# Comparing minibinder variants against GemA protein

Target, GemA protein: MANTVIQGWQKKKIYAIANALGFTDRNDKENDILHMIVHSQTGKLSIRELTSYEANMIIAYLEKQQNHSIHDVMSQGQKKKCWQLMYELQSLDAVPNPAPVGMRLAGIIERQFNVKSTPHRVFNHLSKEDGNRLIEILKNYIHSAERKYMN

Starting minibinder: SVSLTDSPEAVSDEFERILDEYEASGDREALMAALRRLLEALSGDEGLRDYAERARAAVEGMVSDAVVPKQVDKVALALEDVAGIIYRRRRAQ

All structures and outcomes here come from computational prediction and scoring of the interface, with nothing measured experimentally.

## E80I and A83E

Q: How does the binder respond to E80I and A83E, both in helix 4?

A: The pair is predicted to be very damaging, so the start remains the running best. Binder E80 lay against target W83 and hydrogen-bonded to target Y87, which binder A83 also touched. Isoleucine cannot keep that bond, and glutamate at 83 may crowd the ring.

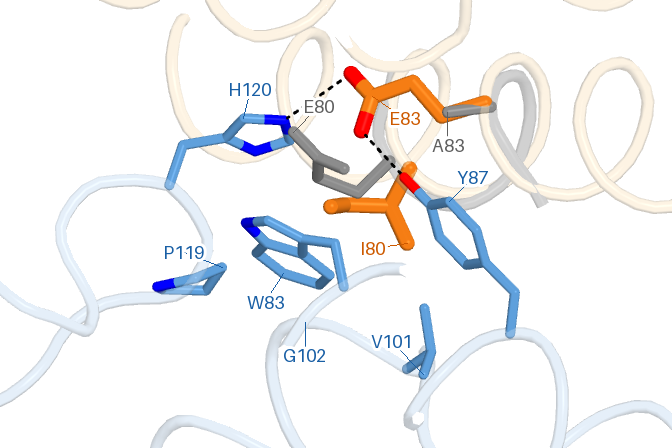
E80I and A83E near target W83 and Y87, with old side chains gray, new ones orange and target residues blue. Throughout, dashed lines are the polar contacts of just the one model drawn; the description keeps to bonds found in a majority of the models.

## D13P and D81E

Q: What about D13P in helix 1 with D81E in helix 4?

A: This variant is far inferior by the score. Proline removes the charge that paired with target K80 and may distort the helix. Glutamate may be too long to preserve binder D81's hydrogen bond to the backbone of target V101.

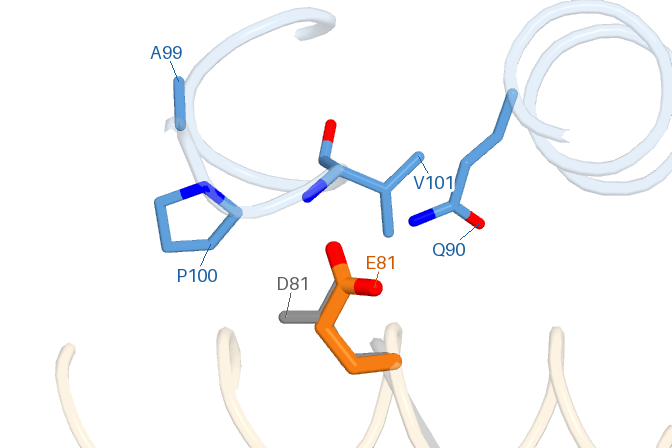
D81E overlaid on the earlier pose, beside target P100 and V101.

## D73Y and D81M

Q: Can helix 4 exchange two aspartates through D73Y and D81M?

A: Heavy damage is predicted. Binder D73 hydrogen-bonded to the side chain and backbone of target H120, and binder D81 to the backbone of target V101. The larger, uncharged replacements probably cannot reproduce these bonds.

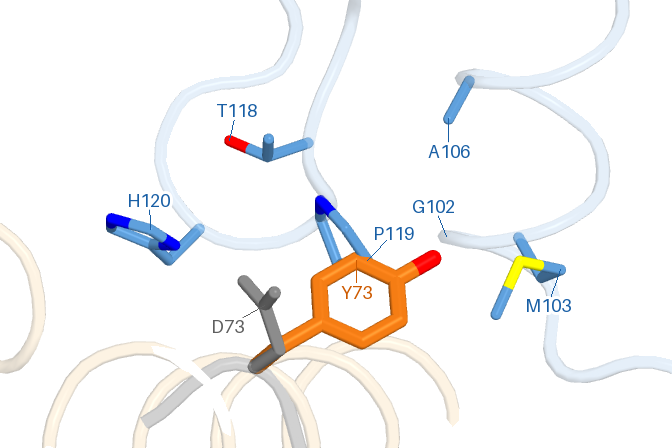
D73Y overlaid on the earlier pose, near target P119 and H120.

## E80Y and R91G

Q: What follows from E80Y and R91G in helix 4?

A: The variant is far superior by the score and becomes the running best. Binder Y80 keeps the contact with target W83 but loses the hydrogen bond to target Y87, while glycine gives up a salt bridge to target E88. An aromatic ring plausibly suits the tryptophan better than a carboxylate does, though neither mutation is tested alone.

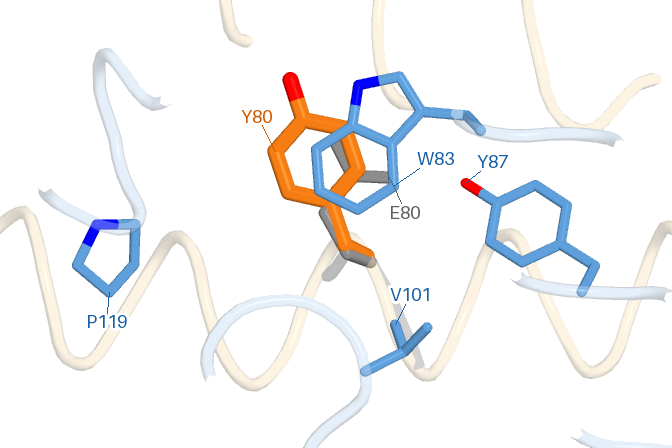
E80Y among target W83, Y87, V101 and P119.

## E9I and E16M

Q: How do the hydrophobic mutations E9I and E16M fare in helix 1?

A: By the score, they are far inferior to the running best. Binder E9 touched target K80 and hydrogen-bonded to target Q84, while binder E16 grazed target Q76 and R121. Removing two negative charges may spoil the match with this basic surface.

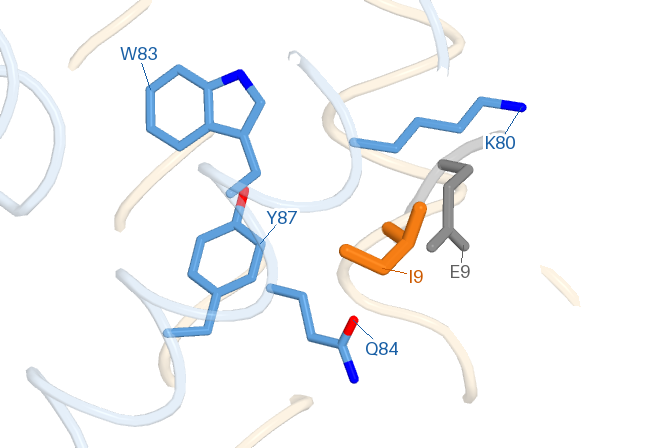
E9I near target K80 and Q84.

## A76Y

Q: What does A76Y alone do in helix 4?

A: It is predicted to be severely damaging. The alanine's methyl group sat against target P119 and H120, where there is probably too little room for tyrosine.

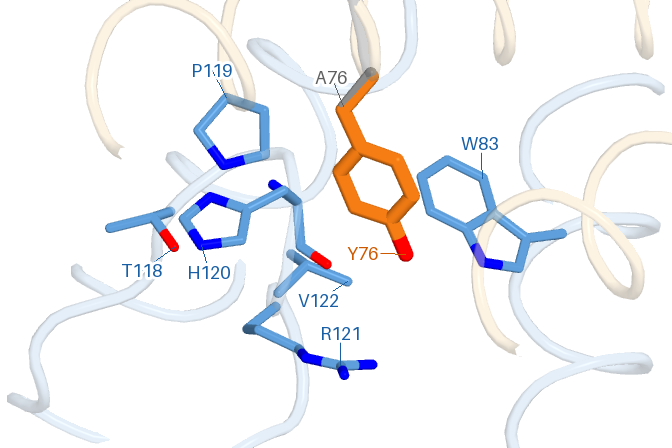
A76Y overlaid on the earlier pose, near target W83, P119 and H120.

## E9P and Y80R

Q: How does E9P in helix 1 combine with Y80R in helix 4?

A: The combination is far inferior by the score. Proline cannot make binder E9's hydrogen bond to target Q84, and arginine replaces the ring against target W83 with a flexible, charged chain. Either could be responsible.

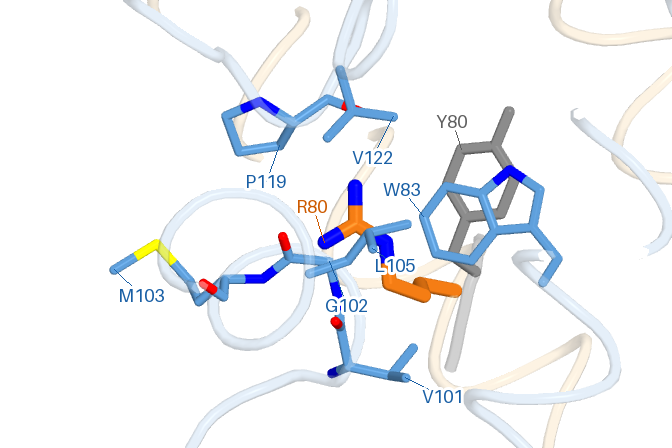
Y80R overlaid on the earlier pose, near target W83 and P119.

## Y80W

Q: What if Y80W puts a different aromatic in helix 4?

A: The swap is predicted to do great damage. Tyrosine rested against target W83, and the larger tryptophan may not fit there, although no reliable bound arrangement emerges to confirm this. Aromatic character alone appears insufficient.

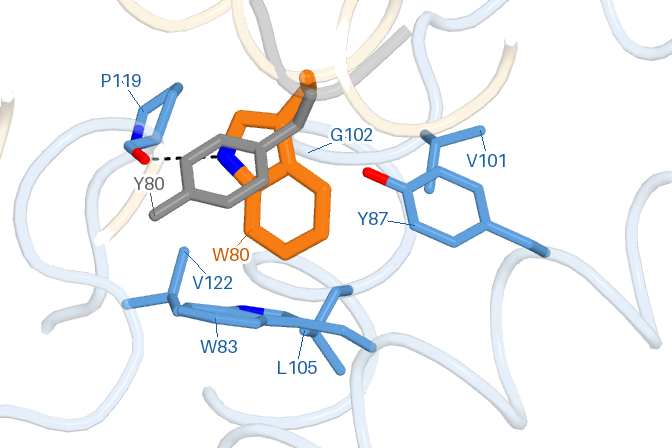
Y80W among target W83, Y87, V101 and P119.

## P8W

Q: And a tryptophan in helix 1, through P8W?

A: This mutation is predicted to be highly advantageous and joins the running best. Proline only brushed target Y87, whereas tryptophan lies against target K80, W83, Q84 and Y87. Binder Y80 also gains a backbone hydrogen bond to target Y87. The broad ring likely covers surface that proline could not reach.

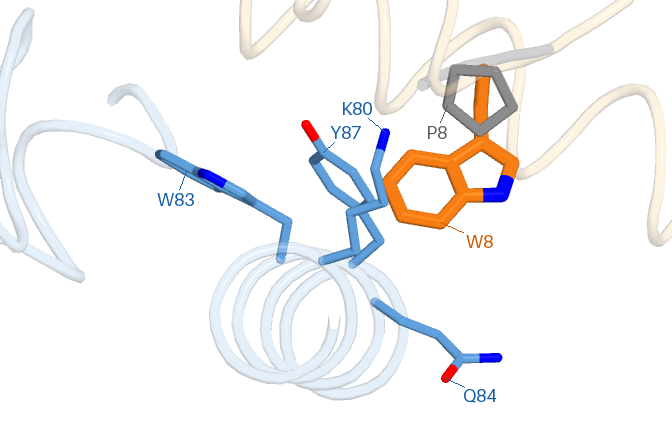
P8W beside target K80, W83, Q84 and Y87.

## D73Q and Y80M

Q: Where do D73Q and Y80M, both in helix 4, leave the design?

A: They leave it far inferior by the score. Glutamine can hydrogen-bond, but its extra length and missing charge may upset the bonds to target H120. Methionine offers target W83 no flat ring.

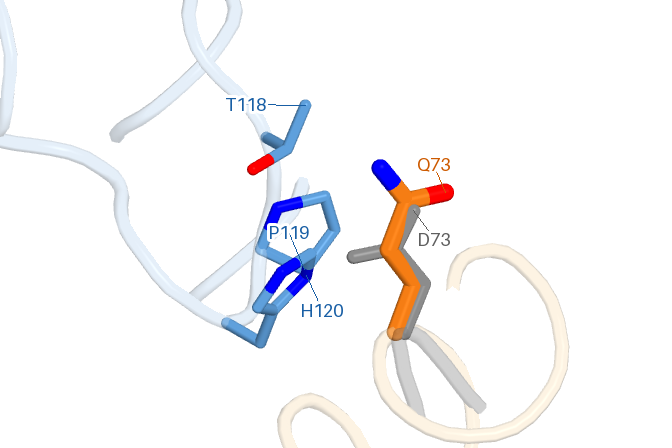
D73Q overlaid on the earlier pose, beside target T118, P119 and H120.

## L77Y and G84K

Q: What happens when helix 4 takes L77Y and G84K?

A: The prediction is one of severe damage. Binder L77 nestled among target P100, G102, M103 and P119, and binder G84 lightly touched target Y87. Added bulk at either position could hold the helix away from the target.

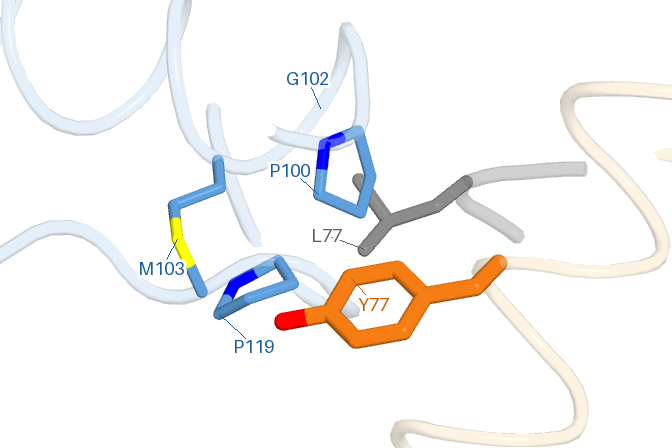
L77Y among target P100, G102, M103 and P119.

## V72N and Y80L

Q: How do V72N and Y80L in helix 4 compare with the running best?

A: They are far inferior by the score. Asparagine puts a polar group where valine met target H120, and leucine may fit target W83 less well than tyrosine. Their effects cannot be separated here.

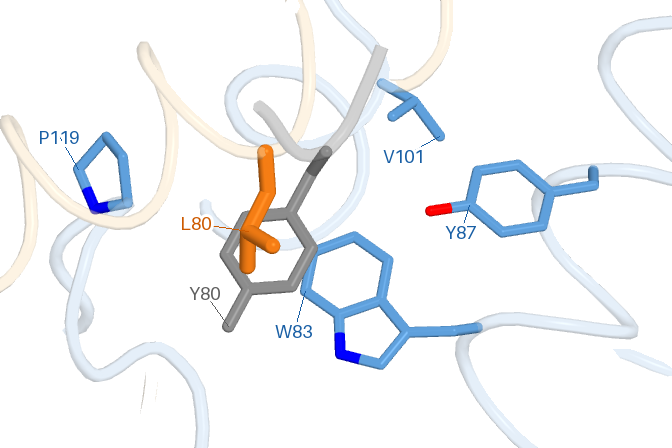
Y80L overlaid on the earlier pose, near target W83 and Y87.

## D81F

Q: What is the effect of D81F by itself in helix 4?

A: It is predicted to be very damaging. Aspartate touched target P100 and accepted a hydrogen bond from the backbone of target V101, which a phenyl ring cannot replace. Together with the variants carrying D81E and D81M, this suggests a need for a short polar side chain.

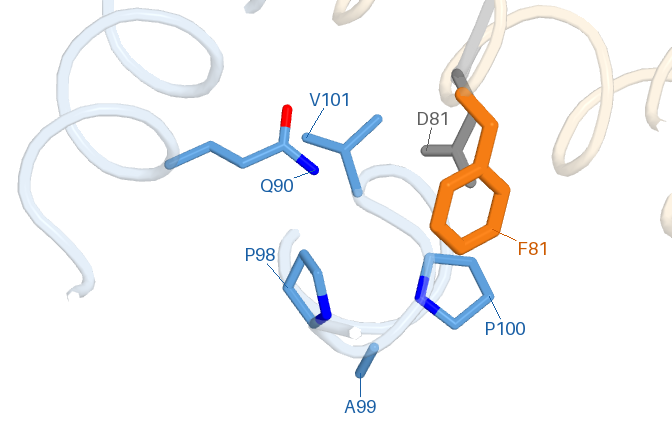
D81F overlaid on the earlier pose, near target P100 and V101.

## S12L and V72L

Q: What comes of two leucines, S12L in helix 1 and V72L in helix 4?

A: The variant is superior by the score and becomes the running best. Serine had no consistent contact, but binder L12 reaches target K80 and W83, while position 72 still touches target H120. Elsewhere, binder E16 gains bonds to target Q76 and K79, and binder Y80 meets target G102. Binder A76 and D81 lose their packing against target P119 and P100, respectively. Extra hydrophobic coverage may explain the gain, but neither leucine can be credited alone.

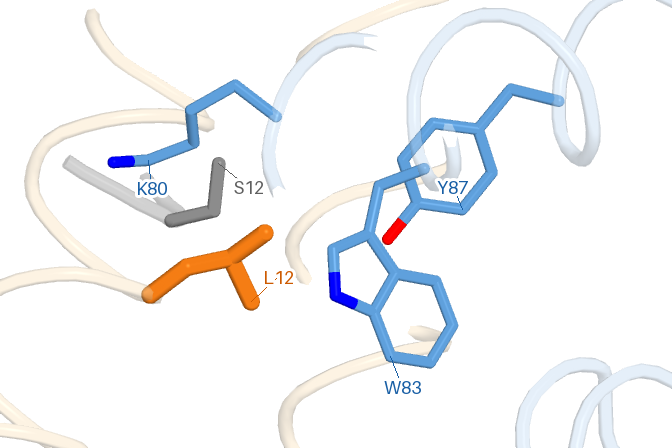
S12L near target K80, W83 and Y87.

## L12D and A83H

Q: How does the binder take L12D in helix 1 with A83H in helix 4?

A: The pair is predicted to be strongly damaging. Aspartate forms a salt bridge with target K80 but loses leucine's packing, including against target W83. Histidine keeps the contact with target Y87. Although binder A76 regains target P119, binder F15 loses target H120, and binder Y80 loses target G102 and P119. The new charge pair seems a poor trade for this packing.

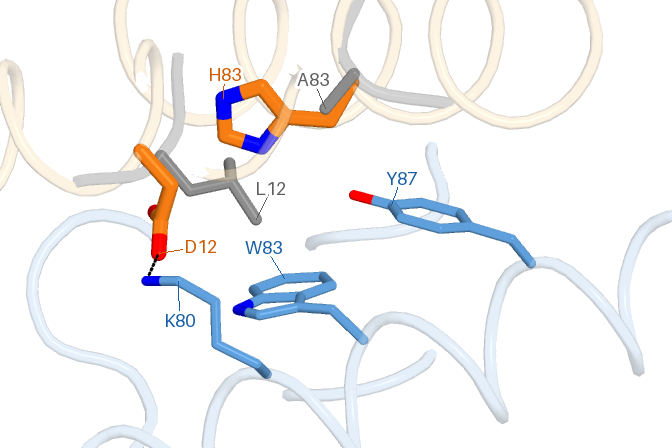
L12D and A83H beside target K80, W83 and Y87.

## E16H and R88L

Q: What results from E16H in helix 1 and R88L in helix 4?

A: This variant is inferior by the score, and the running best stands. Binder E16 hydrogen-bonded to target Q76 and formed salt bridges with target K79 and R121, whereas histidine only skims target H120 and R121. Binder position 88 makes marginal contact either way. Other contacts come and go, but the lost charge pairs are a likely cause.

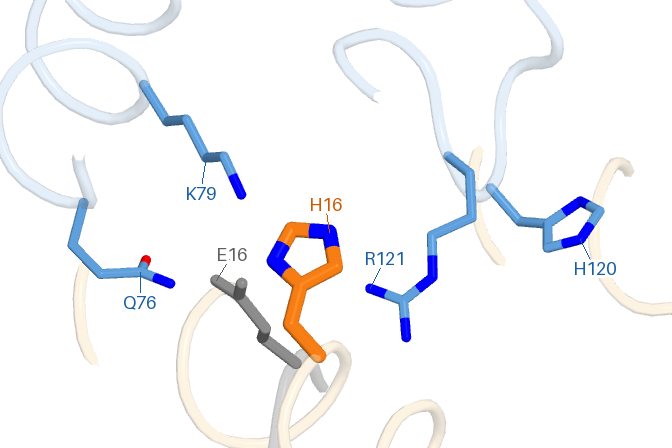
E16H near target Q76, K79, H120 and R121.

## What GemA wants from a binder

The overall best design carries P8W, S12L, V72L, E80Y and R91G, and is far superior to the start by the score.

Its sequence: SVSLTDSWEAVLDEFERILDEYEASGDREALMAALRRLLEALSGDEGLRDYAERARAAVEGMVSDAVVPKQLDKVALALYDVAGIIYRRRGAQ

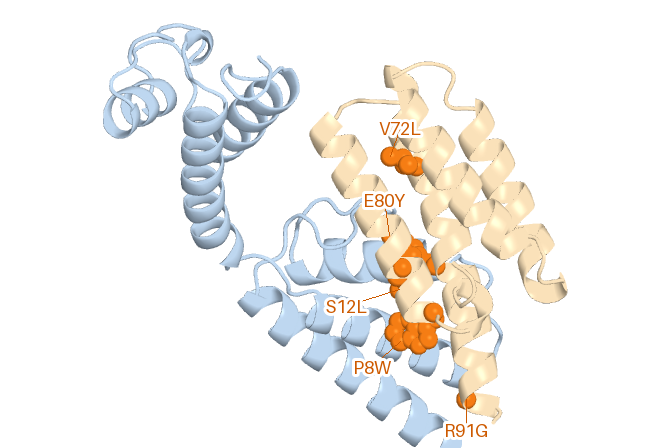
The final complex, with the target pale blue, the binder pale orange and side chains that differ from the start as orange spheres.

The predictions favor an interface carried by binder helices 1 and 4, with hydrophobic coverage around target K80, W83 and Y87. That means a broad ring at binder position 8, leucine at 12 and tyrosine at 80, where even tryptophan is a poor substitute. Binder L72 and L77 add aliphatic packing against the target loop holding P119 and H120.

They also favor short aspartates at binder positions 73 and 81, which hydrogen-bond to the target backbone at H120 and V101. Acidic residues at binder positions 13, 16, 20 and 23 complement target K79, K80 and R121.

The predictions argue against bulky rings at binder positions 76 and 81. With less certainty, because these mutations came in pairs, they also disfavor enlarging binder positions 77, 83 and 84, placing proline at 9 or 13, putting a charge at 12, and stripping acidic side chains from helix 1.